# An antibody Fv against a Helicobacter FeoA-like domain

The binder, an antibody Fv, covered a patch of the Helicobacter ferrous iron transporter FeoA-like domain-containing protein where a strand runs through a short loop into a helix. The patch also took in a second helix, a neighboring loop and the N-terminus. All structures and outcomes here were computed, and no affinity was measured.

Target sequence: MTLYEGIEGQTYKIIQIKTPDETLAHRLLSLGLTKDSQIFLERFSSNKATLAIQINHSKLALRDSEAQIIIVEPL

Starting design: VH: QVQLQQSGAEVKKPGESLKISCEASGYNFTTDLIGWVRQMPGKGLEWMGIISIPLGTTRYSPPFQGQVTITADRSITTAYLEWSSLKASDTAMYYCAREDLRRPYGGFDPWGQGTLVTVSS VL: DIQMTQSPDSLAVSLGERATINCESSQTLYDSPIWRNDLAWYQQKPGQPPKLLISWVSNRASGVPDRFSGSGSGTSFTLTISSLQAEDVAVYYCQQDYRFRITFGQGTRLEIK

Predicted structure:
Amino acid sequence: MTLYEGIEGQTYKIIQIKTPDETLAHRLLSLGLTKDSQIFLERFSSNKATLAIQINHSKLALRDSEAQIIIVEPL
Amino acid sequence: QVQLQQSGAEVKKPGESLKISCEASGYNFTTDLIGWVRQMPGKGLEWMGIISIPLGTTRYSPPFQGQVTITADRSITTAYLEWSSLKASDTAMYYCAREDLRRPYGGFDPWGQGTLVTVSS
Amino acid sequence: DIQMTQSPDSLAVSLGERATINCESSQTLYDSPIWRNDLAWYQQKPGQPPKLLISWVSNRASGVPDRFSGSGSGTSFTLTISSLQAEDVAVYYCQQDYRFRITFGQGTRLEIK
């Protein structure tokens, strides 16, 4: 599943970042979004255009397009 | 159930432009990767390139970089493969294939039915 | 780019016997911190598009019979058909997906002996 299909208040394990855009992939890596990292889905914005996540005790905002290329599984 | 419907067979002359289509039916394809594959007559599969529908970004295999253009139109759930100037060596079957990022496992499934492109003088 | 070499180029196997097709990469296919290698196998019958059999080295796609299995790591990967059926006559392709530098093997033609 992608992170975008995730449920608010749930924690997921990152399987991979699935994008041909290497600049974006390396930026997400630098923010701690790596394979096997745990990512907490805090909430979606009202229109689901953005979502708040927590990874390694840091809070980040992702765009819907970014959440759609992060492949996850439930813990 | 998602199916990929490709545009019909084409008979063209060298130097002509061509744009073939791959329409995903049944749903909007917002989490898809759409790839294009060439198969020359009697030959194996050759990866041409891919478009990420969520991001709109593309990546081409080196032999095809600058030779073709891959685009998509999200409003009609369609991906395209385009040549500005066809060559006789472009005679082949062209497949589109989908990877749905929402699935638990990867791999391209389904594939379109193929579009036969024949380029001859 | 990563070259995928299949062996053999063609293979004849008796009905009900085991068929084994190998795929070797020109470099080790490691998972990275952000990319997982998605080694896949496809079946193509004459006049048809390719059909996904195996993804992620060993994960059988939906509707694919249990006689198909995949294995391997590093540079060496294998597709096994445990008991060949008449309908399994096809060309088989491996495909690697390292960092979206996707390449196919040259194909292996499988025939009934």
């Amino acid at each position: 599943m992608t992170l975008y299909e995730g449920i608010e208040g749930q924690t997921y394990k990152i399987i991979q970042i699935k994008t041909p855009d290497e600049t974006l992939a390396h930026r997400l890596l630098s923010l701690g979004l790596t394979k096997d990292s745990q990512i907490f889905l805090e909430r979606f914005s009202s229109n689901k255009a953005t979502l708040a996540i927590q990874i390694n005790h840091s809070k980040l905002a992702l765009r819907d397009s970014e959440a759609q290329i992060i492949i996850v599984e439930p813990l | 159930q998602v199916q990929l419907q490709q545009s019909g067979a084409e008979v063209k002359k060298p130097g002509e432009s061509l744009k073939i289509s791959c329409e995903a039916s049944g749903y909007n394809f917002t989490t898809d990767l759409i790839g294009w594959v060439r198969q020359m007559p009697g030959k194996g599969l050759e990866w041409m390139g891919i478009i990420s529908i969520p991001l709109g970004t593309t990546r081409y295999s080196p032999p095809f970089q600058g030779q073709v253009t891959i685009t998509a139109d999200r409003s009609i759930t369609t991906a395209y493969l385009e040549w500005s100037s066809l060559k006789a060596s472009d005679t082949a079957m062209y497949y589109c294939a989908r990877e749905d990022l929402r699935r638990p496992y990867g791999g391209f499934d389904p594939w379109g039915q193929g579009t036969l492109v024949t380029v001859s003088s | 780019d990563i070259q995928m070499t299949q062996s053999p180029d063609s293979l004849a196997v008796s009905l009900g016997e085991r068929a084994t097709i190998n795929c070797e990469s020109s470099q080790t296919l490691y998972d990275s911190p952000i990319w997982r290698n998605d080694l896949a196998w496809y079946q193509q019958k004459p006049g048809q598009p390719p059909k996904l059999l195996i993804s992620w080295v060993s994960n059988r796609a939906s509707g694919v019979p249990d006689r198909f299995s995949g294995s391997g790591s590093g540079t060496s990967f294998t597709l096994t058909i445990s008991s060949l059926q008449a309908e399994d006559v096809a060309v088989y392709y491996c495909q690697q997906d390292y960092r979206f530098r996707i390449t196919f093997g040259q194909g292996t033609r499988l025939e009934i002996k």

Residues are numbered sequentially along each chain, not by an antibody numbering scheme. Binder residues are labeled heavy-chain or light-chain, and all others belong to the target. Each variant was made from the best design up to that point, the current lead, and compared with it.

## CDR-H3 beside K18 and the N-terminus

Heavy-chain L101R replaced a leucine that rested against K18 in the target's central loop. The mutation was predicted to be strongly deleterious. No reliable binding pose emerged, so its contacts were unknown. Leucine can cover the hydrocarbon part of a lysine, whereas arginine probably brought a repelling charge next to it.

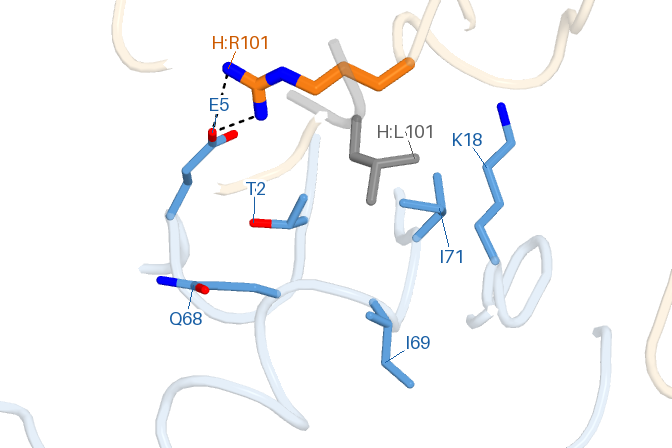
Heavy-chain L101R with target residues including K18, Q68 and I69, showing the old side chain in gray, the new one in orange and the target in blue. Throughout, dashed lines are the polar contacts of just the one model drawn; the description keeps to bonds found in a majority of the models.

Heavy-chain R102L changed the next residue, an arginine lying against T2 and E5. The calculation found it neutral, and the starting design remained the lead. The leucine touched M1 instead. Elsewhere, light-chain S32 gained a backbone hydrogen bond to K35 and light-chain P33 reached L29, while light-chain I34 lost its backbone hydrogen bond with I17. These gains and losses may have canceled.

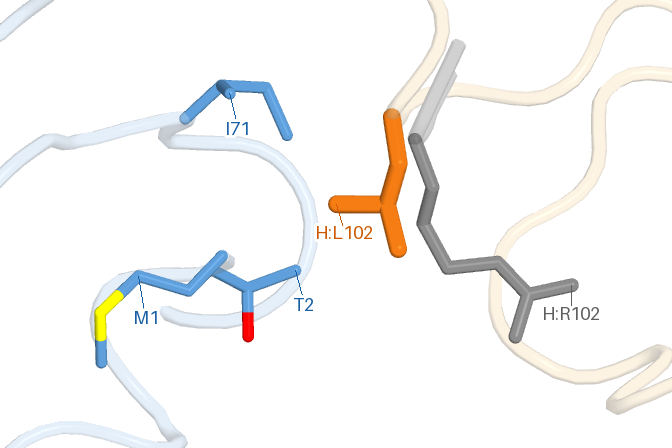
Heavy-chain R102L near target M1, T2 and I71, with the old binder overlaid on the new pose.

Heavy-chain R102W put tryptophan in place of the same arginine beside T2 and E5. This variant was expected to be a much weaker binder. The complex could not be modeled with confidence. Since leucine had been tolerated, the rigid bulk of the ring was a likelier cause than the missing charge alone.

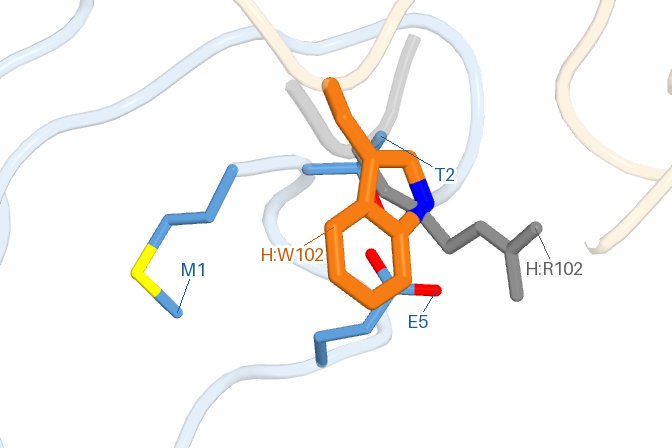
Heavy-chain R102W with target M1, T2 and E5.

## The loop from K18 to E22

Heavy-chain R59K, in CDR-H2, exchanged an arginine that contacted P20 and E22 and formed a salt bridge with the latter. It was expected to enhance affinity, and the variant became the current lead. Lysine kept the salt bridge and the P20 contact without otherwise packing against E22, and heavy-chain T57 now reached P20 too. The slimmer cation may have let CDR-H2 settle around the proline while preserving the charge pair.

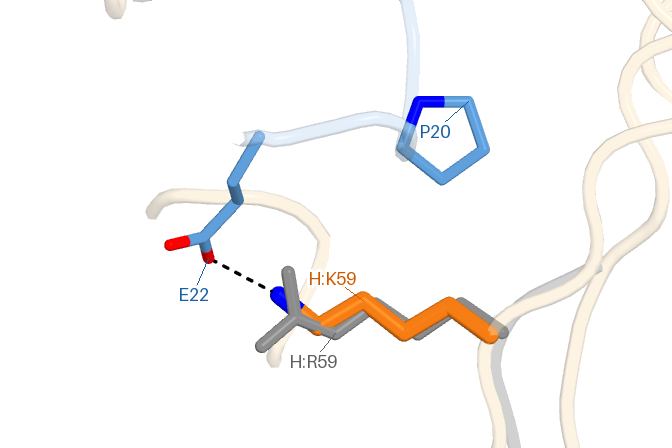
Heavy-chain R59K with target P20 and E22.

Light-chain D97Y altered a CDR-L3 aspartate that had no consistent contact with the target. The calculation strongly disfavored it. There was no dependable pose, and the earlier contacts offered no explanation. The aspartate may have supported the antibody's loops or helped attract the nearby K18.

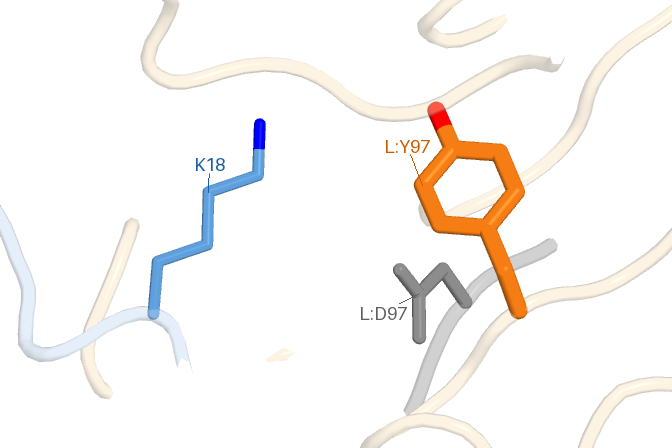
Light-chain D97Y with target K18.

Light-chain F100G removed a CDR-L3 ring that lay across K18, T19 and P20. A large reduction in affinity was expected. The variant gave no trustworthy pose. Glycine presumably left a cavity where the phenylalanine had met the target loop, and may also have loosened CDR-L3.

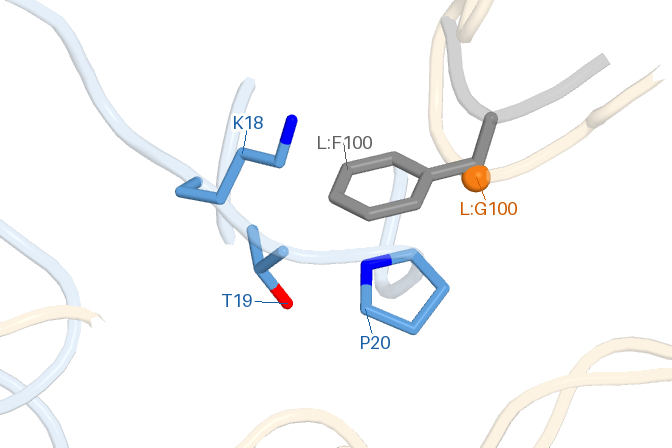
Light-chain F100G with target K18, T19 and P20.

Heavy-chain L33N made a polar residue of a CDR-H1 leucine that touched K18. It was predicted to be neutral and was not kept. Asparagine only grazed K18, but light-chain D97 formed a salt bridge with that lysine and heavy-chain T31 met Q68. These additions possibly made up for the lost nonpolar contact.

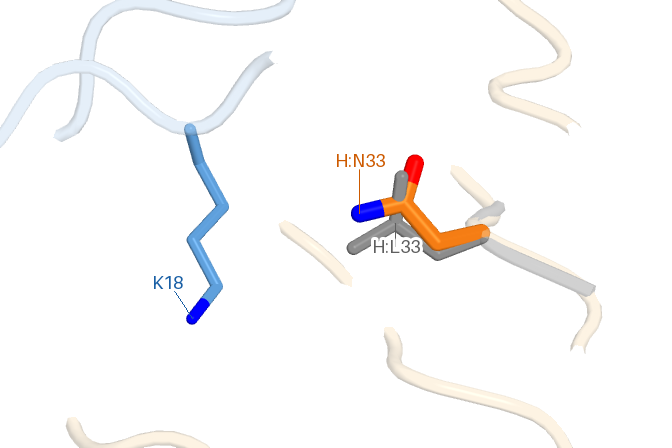
Heavy-chain L33N with target K18.

## CDR-H2 and CDR-H3 on either side of I69

Heavy-chain S52R lengthened a small CDR-H2 residue that sat against P20. It was computed to be highly unfavorable. The arginine touched P20 and I69, but heavy-chain P54 lost Q68, and heavy-chain L55 lost L24 and I69. The long side chain apparently pushed its neighbors off the target's helices.

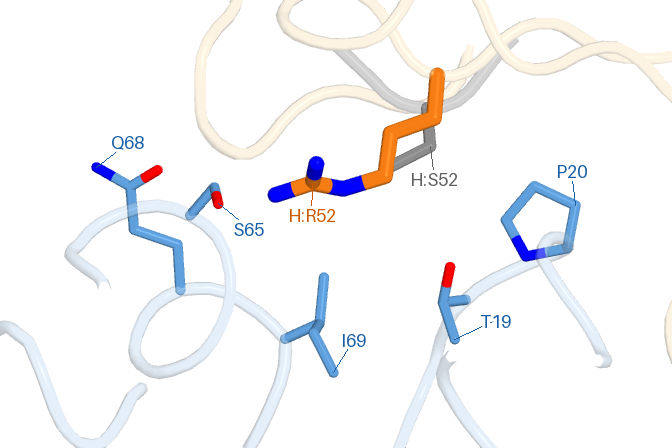
Heavy-chain S52R with target residues including P20, Q68 and I69.

Heavy-chain R102L was tried again, now on the lead carrying heavy-chain R59K. Here the arginine contacted T2 and E5 and also shared a backbone hydrogen bond with M1. This time the mutation was predicted to be deleterious. Leucine touched only M1, without the hydrogen bond, and heavy-chain T57 slipped off P20. This lead seemingly had more to lose, and the compensating light-chain contacts did not reappear.

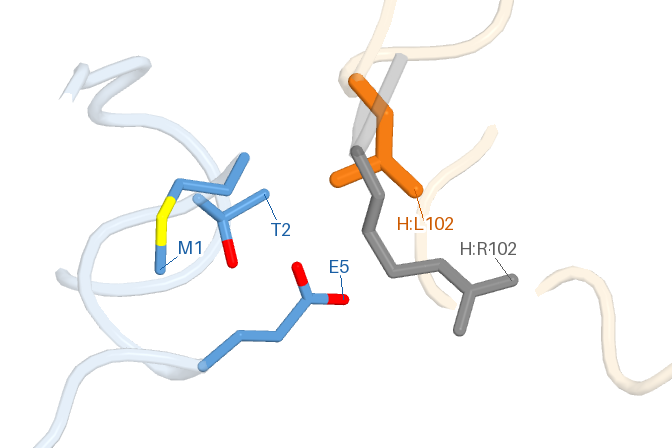
Heavy-chain R102L with target M1, T2 and E5.

Heavy-chain S52Y substituted an aromatic ring for the serine next to P20. The variant was expected to bind far more weakly. Modeling did not settle on a credible complex. As with arginine, the likely problem was a lack of room against the target loop.

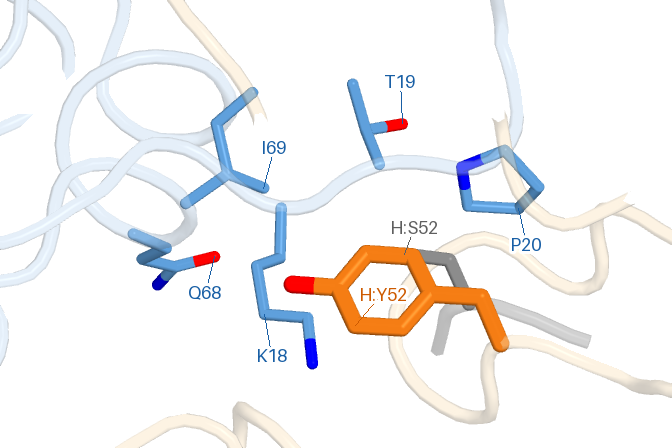
Heavy-chain S52Y with target residues including T19, P20 and I69.

Heavy-chain L55Q changed a CDR-H2 leucine that touched L24, S65 and I69. The calculation favored it, and it joined heavy-chain R59K in the current lead. Glutamine gave up L24 and S65 in this model, stayed against I69 and made a hydrogen bond to T19. The site mixes polar and nonpolar groups, so a side chain with a hydrocarbon stem and an amide tip plausibly suited it better.

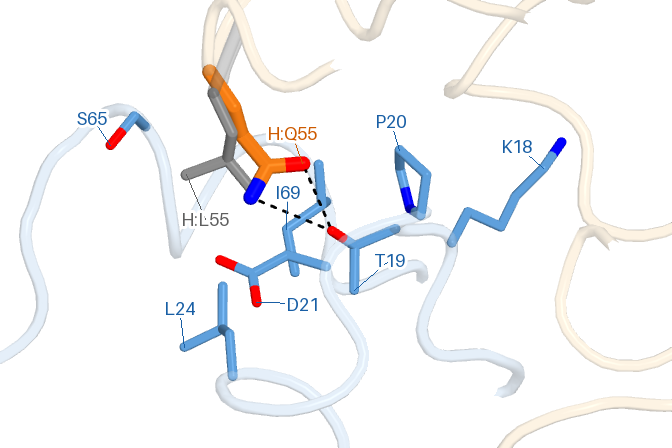
Heavy-chain L55Q with target residues including T19, L24, S65 and I69.

## CDR-L1 and the heavy-chain loops around the central site

Light-chain I34K put a charge on a CDR-L1 position that, in the current lead, rested on L29. It was expected to reduce affinity. The lysine merely brushed Q16. Light-chain W35 took over the L29 contact and heavy-chain Y105 gained a backbone hydrogen bond to K18, but heavy-chain P104 lost I15 and I71. A charged tip probably suited this nonpolar patch poorly and shifted the pose.

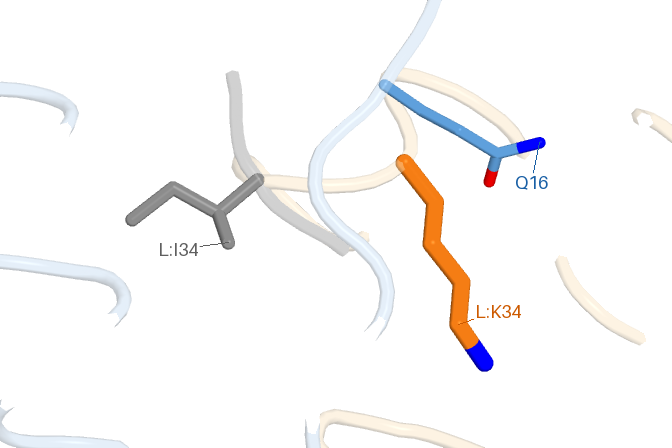
Light-chain I34K near target Q16, with the old binder overlaid on the new pose.

Heavy-chain R103N shortened a CDR-H3 residue whose contact was a backbone hydrogen bond to K18. The predicted effect was neutral, so the lead was unchanged. Asparagine preserved the bond, although heavy-chain I50 lost P20 and heavy-chain P104 lost I15 and I71. A bond made through the backbone can survive a change of side chain, which may explain the tolerance.

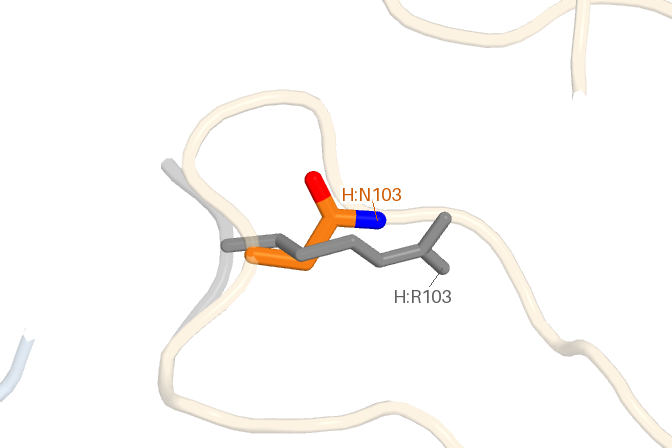
Heavy-chain R103N, with no target residue near enough to be drawn.

Heavy-chain T57S removed a methyl group from a CDR-H2 threonine that contacted P20 and D21. The calculation disfavored the change. Serine hardly reached either residue, and heavy-chain I50 also came away from P20. The methyl group seemed to help fill the space beside the loop.

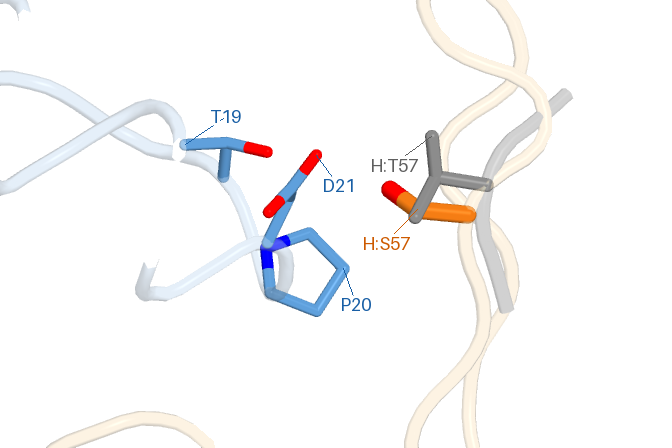
Heavy-chain T57S with target T19, P20 and D21.

Heavy-chain T57G took away the whole side chain from the same spot beside P20 and D21. This was likewise computed to be unfavorable. Glycine made only marginal contact with them. Heavy-chain T31, P54 and Q55 gained Q68, I69 and L24 respectively, but heavy-chain Q55 lost I69, heavy-chain K59 lost P20, and heavy-chain D100 lost its backbone hydrogen bond to K18. Together with serine, this suggested that threonine's bulk helped seat CDR-H2.

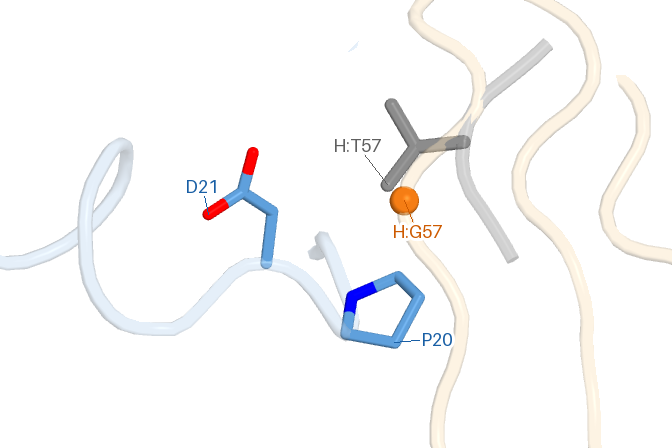
Heavy-chain T57G with target P20 and D21.

Light-chain R36G removed a CDR-L1 arginine that lay against K35, placing like charges close together. The mutation was predicted to be beneficial and was carried into the current lead. Glycine itself scarcely touched I17, but light-chain I34 regained its backbone hydrogen bond with I17 and added contacts with L33 and K35. Heavy-chain T57 lost P20. Relief of the repulsion, perhaps helped by glycine's flexibility, probably let CDR-L1 sit closer to the target.

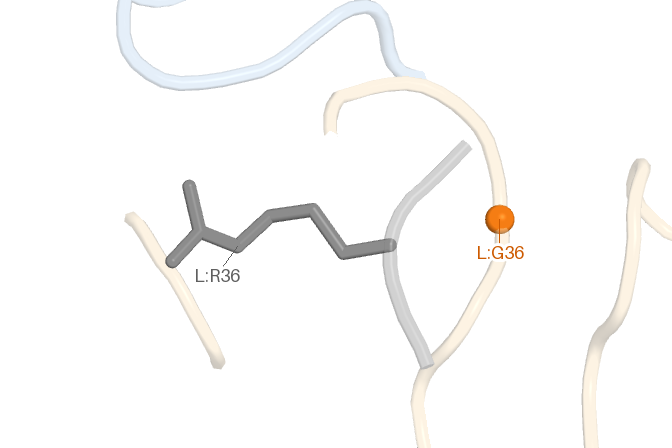
Light-chain R36G with the old binder overlaid on the new pose and no target residue near enough to be drawn.

Heavy-chain S52V introduced a small, branched side chain in place of the serine against P20. It was expected to reduce affinity sharply. Valine still touched P20, and heavy-chain T57 regained that residue but lost D21. Heavy-chain I50 lost P20, and heavy-chain D100 lost its backbone hydrogen bond to K18. Given the arginine and tyrosine results, even a modest increase in size appeared too much here, though loss of the serine hydroxyl could also have mattered.

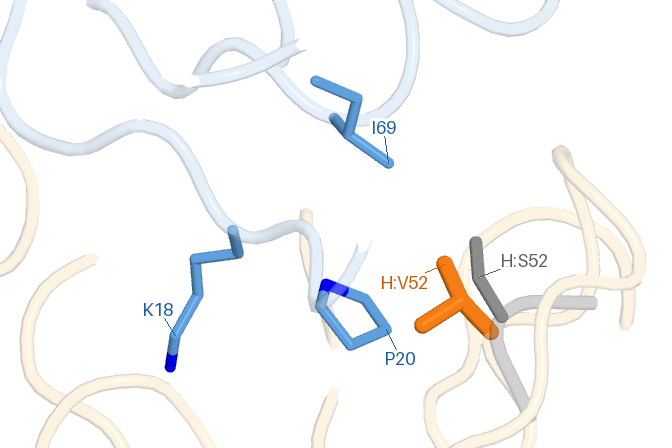
Heavy-chain S52V with target K18, P20 and I69.

## The complete interface

The best design combined heavy-chain R59K, heavy-chain L55Q and light-chain R36G. It was expected to be a much stronger binder than the starting design, and its interface was modeled with confidence.

Final design: VH: QVQLQQSGAEVKKPGESLKISCEASGYNFTTDLIGWVRQMPGKGLEWMGIISIPQGTTKYSPPFQGQVTITADRSITTAYLEWSSLKASDTAMYYCAREDLRRPYGGFDPWGQGTLVTVSS VL: DIQMTQSPDSLAVSLGERATINCESSQTLYDSPIWGNDLAWYQQKPGQPPKLLISWVSNRASGVPDRFSGSGSGTSFTLTISSLQAEDVAVYYCQQDYRFRITFGQGTRLEIK

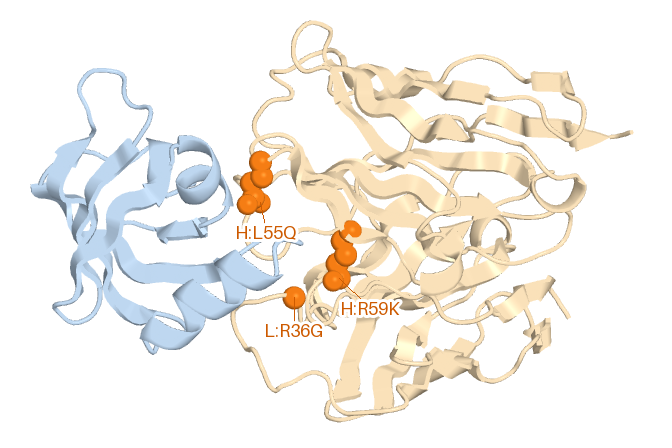
The final complex, with the target in pale blue, the binder in pale orange and the side chains that differ from the start as orange spheres.

The predictions favored a close fit around the target's K18–T19–P20 loop. They supported an aromatic ring at light-chain 100, a small serine at heavy-chain 52, threonine rather than anything smaller at heavy-chain 57, and an uncharged leucine at heavy-chain 101. Heavy-chain E99 paired with K18 in the final model but was never varied. Around the loop, the calculations preferred glutamine at heavy-chain 55, for a hydrogen bond to T19, and lysine at heavy-chain 59, for a salt bridge with E22.

On the flanks, the models favored nonpolar isoleucine at light-chain 34 against I17 and L29, with the untested light-chain W35 covering A25 and H26 and a glycine at light-chain 36 letting the loop approach. Arginine at heavy-chain 102 was the safest choice by the N-terminus, and light-chain D97 was best retained despite its lack of a steady contact. Heavy-chain 33 and 103 tolerated asparagine.

The predictions argued against positive charge facing K18 or K35, a charge on the patch around L29, added bulk at heavy-chain 52, large rings at heavy-chain 102 or light-chain 97, and trimming the side chains at heavy-chain 57 and light-chain 100 that enclosed P20.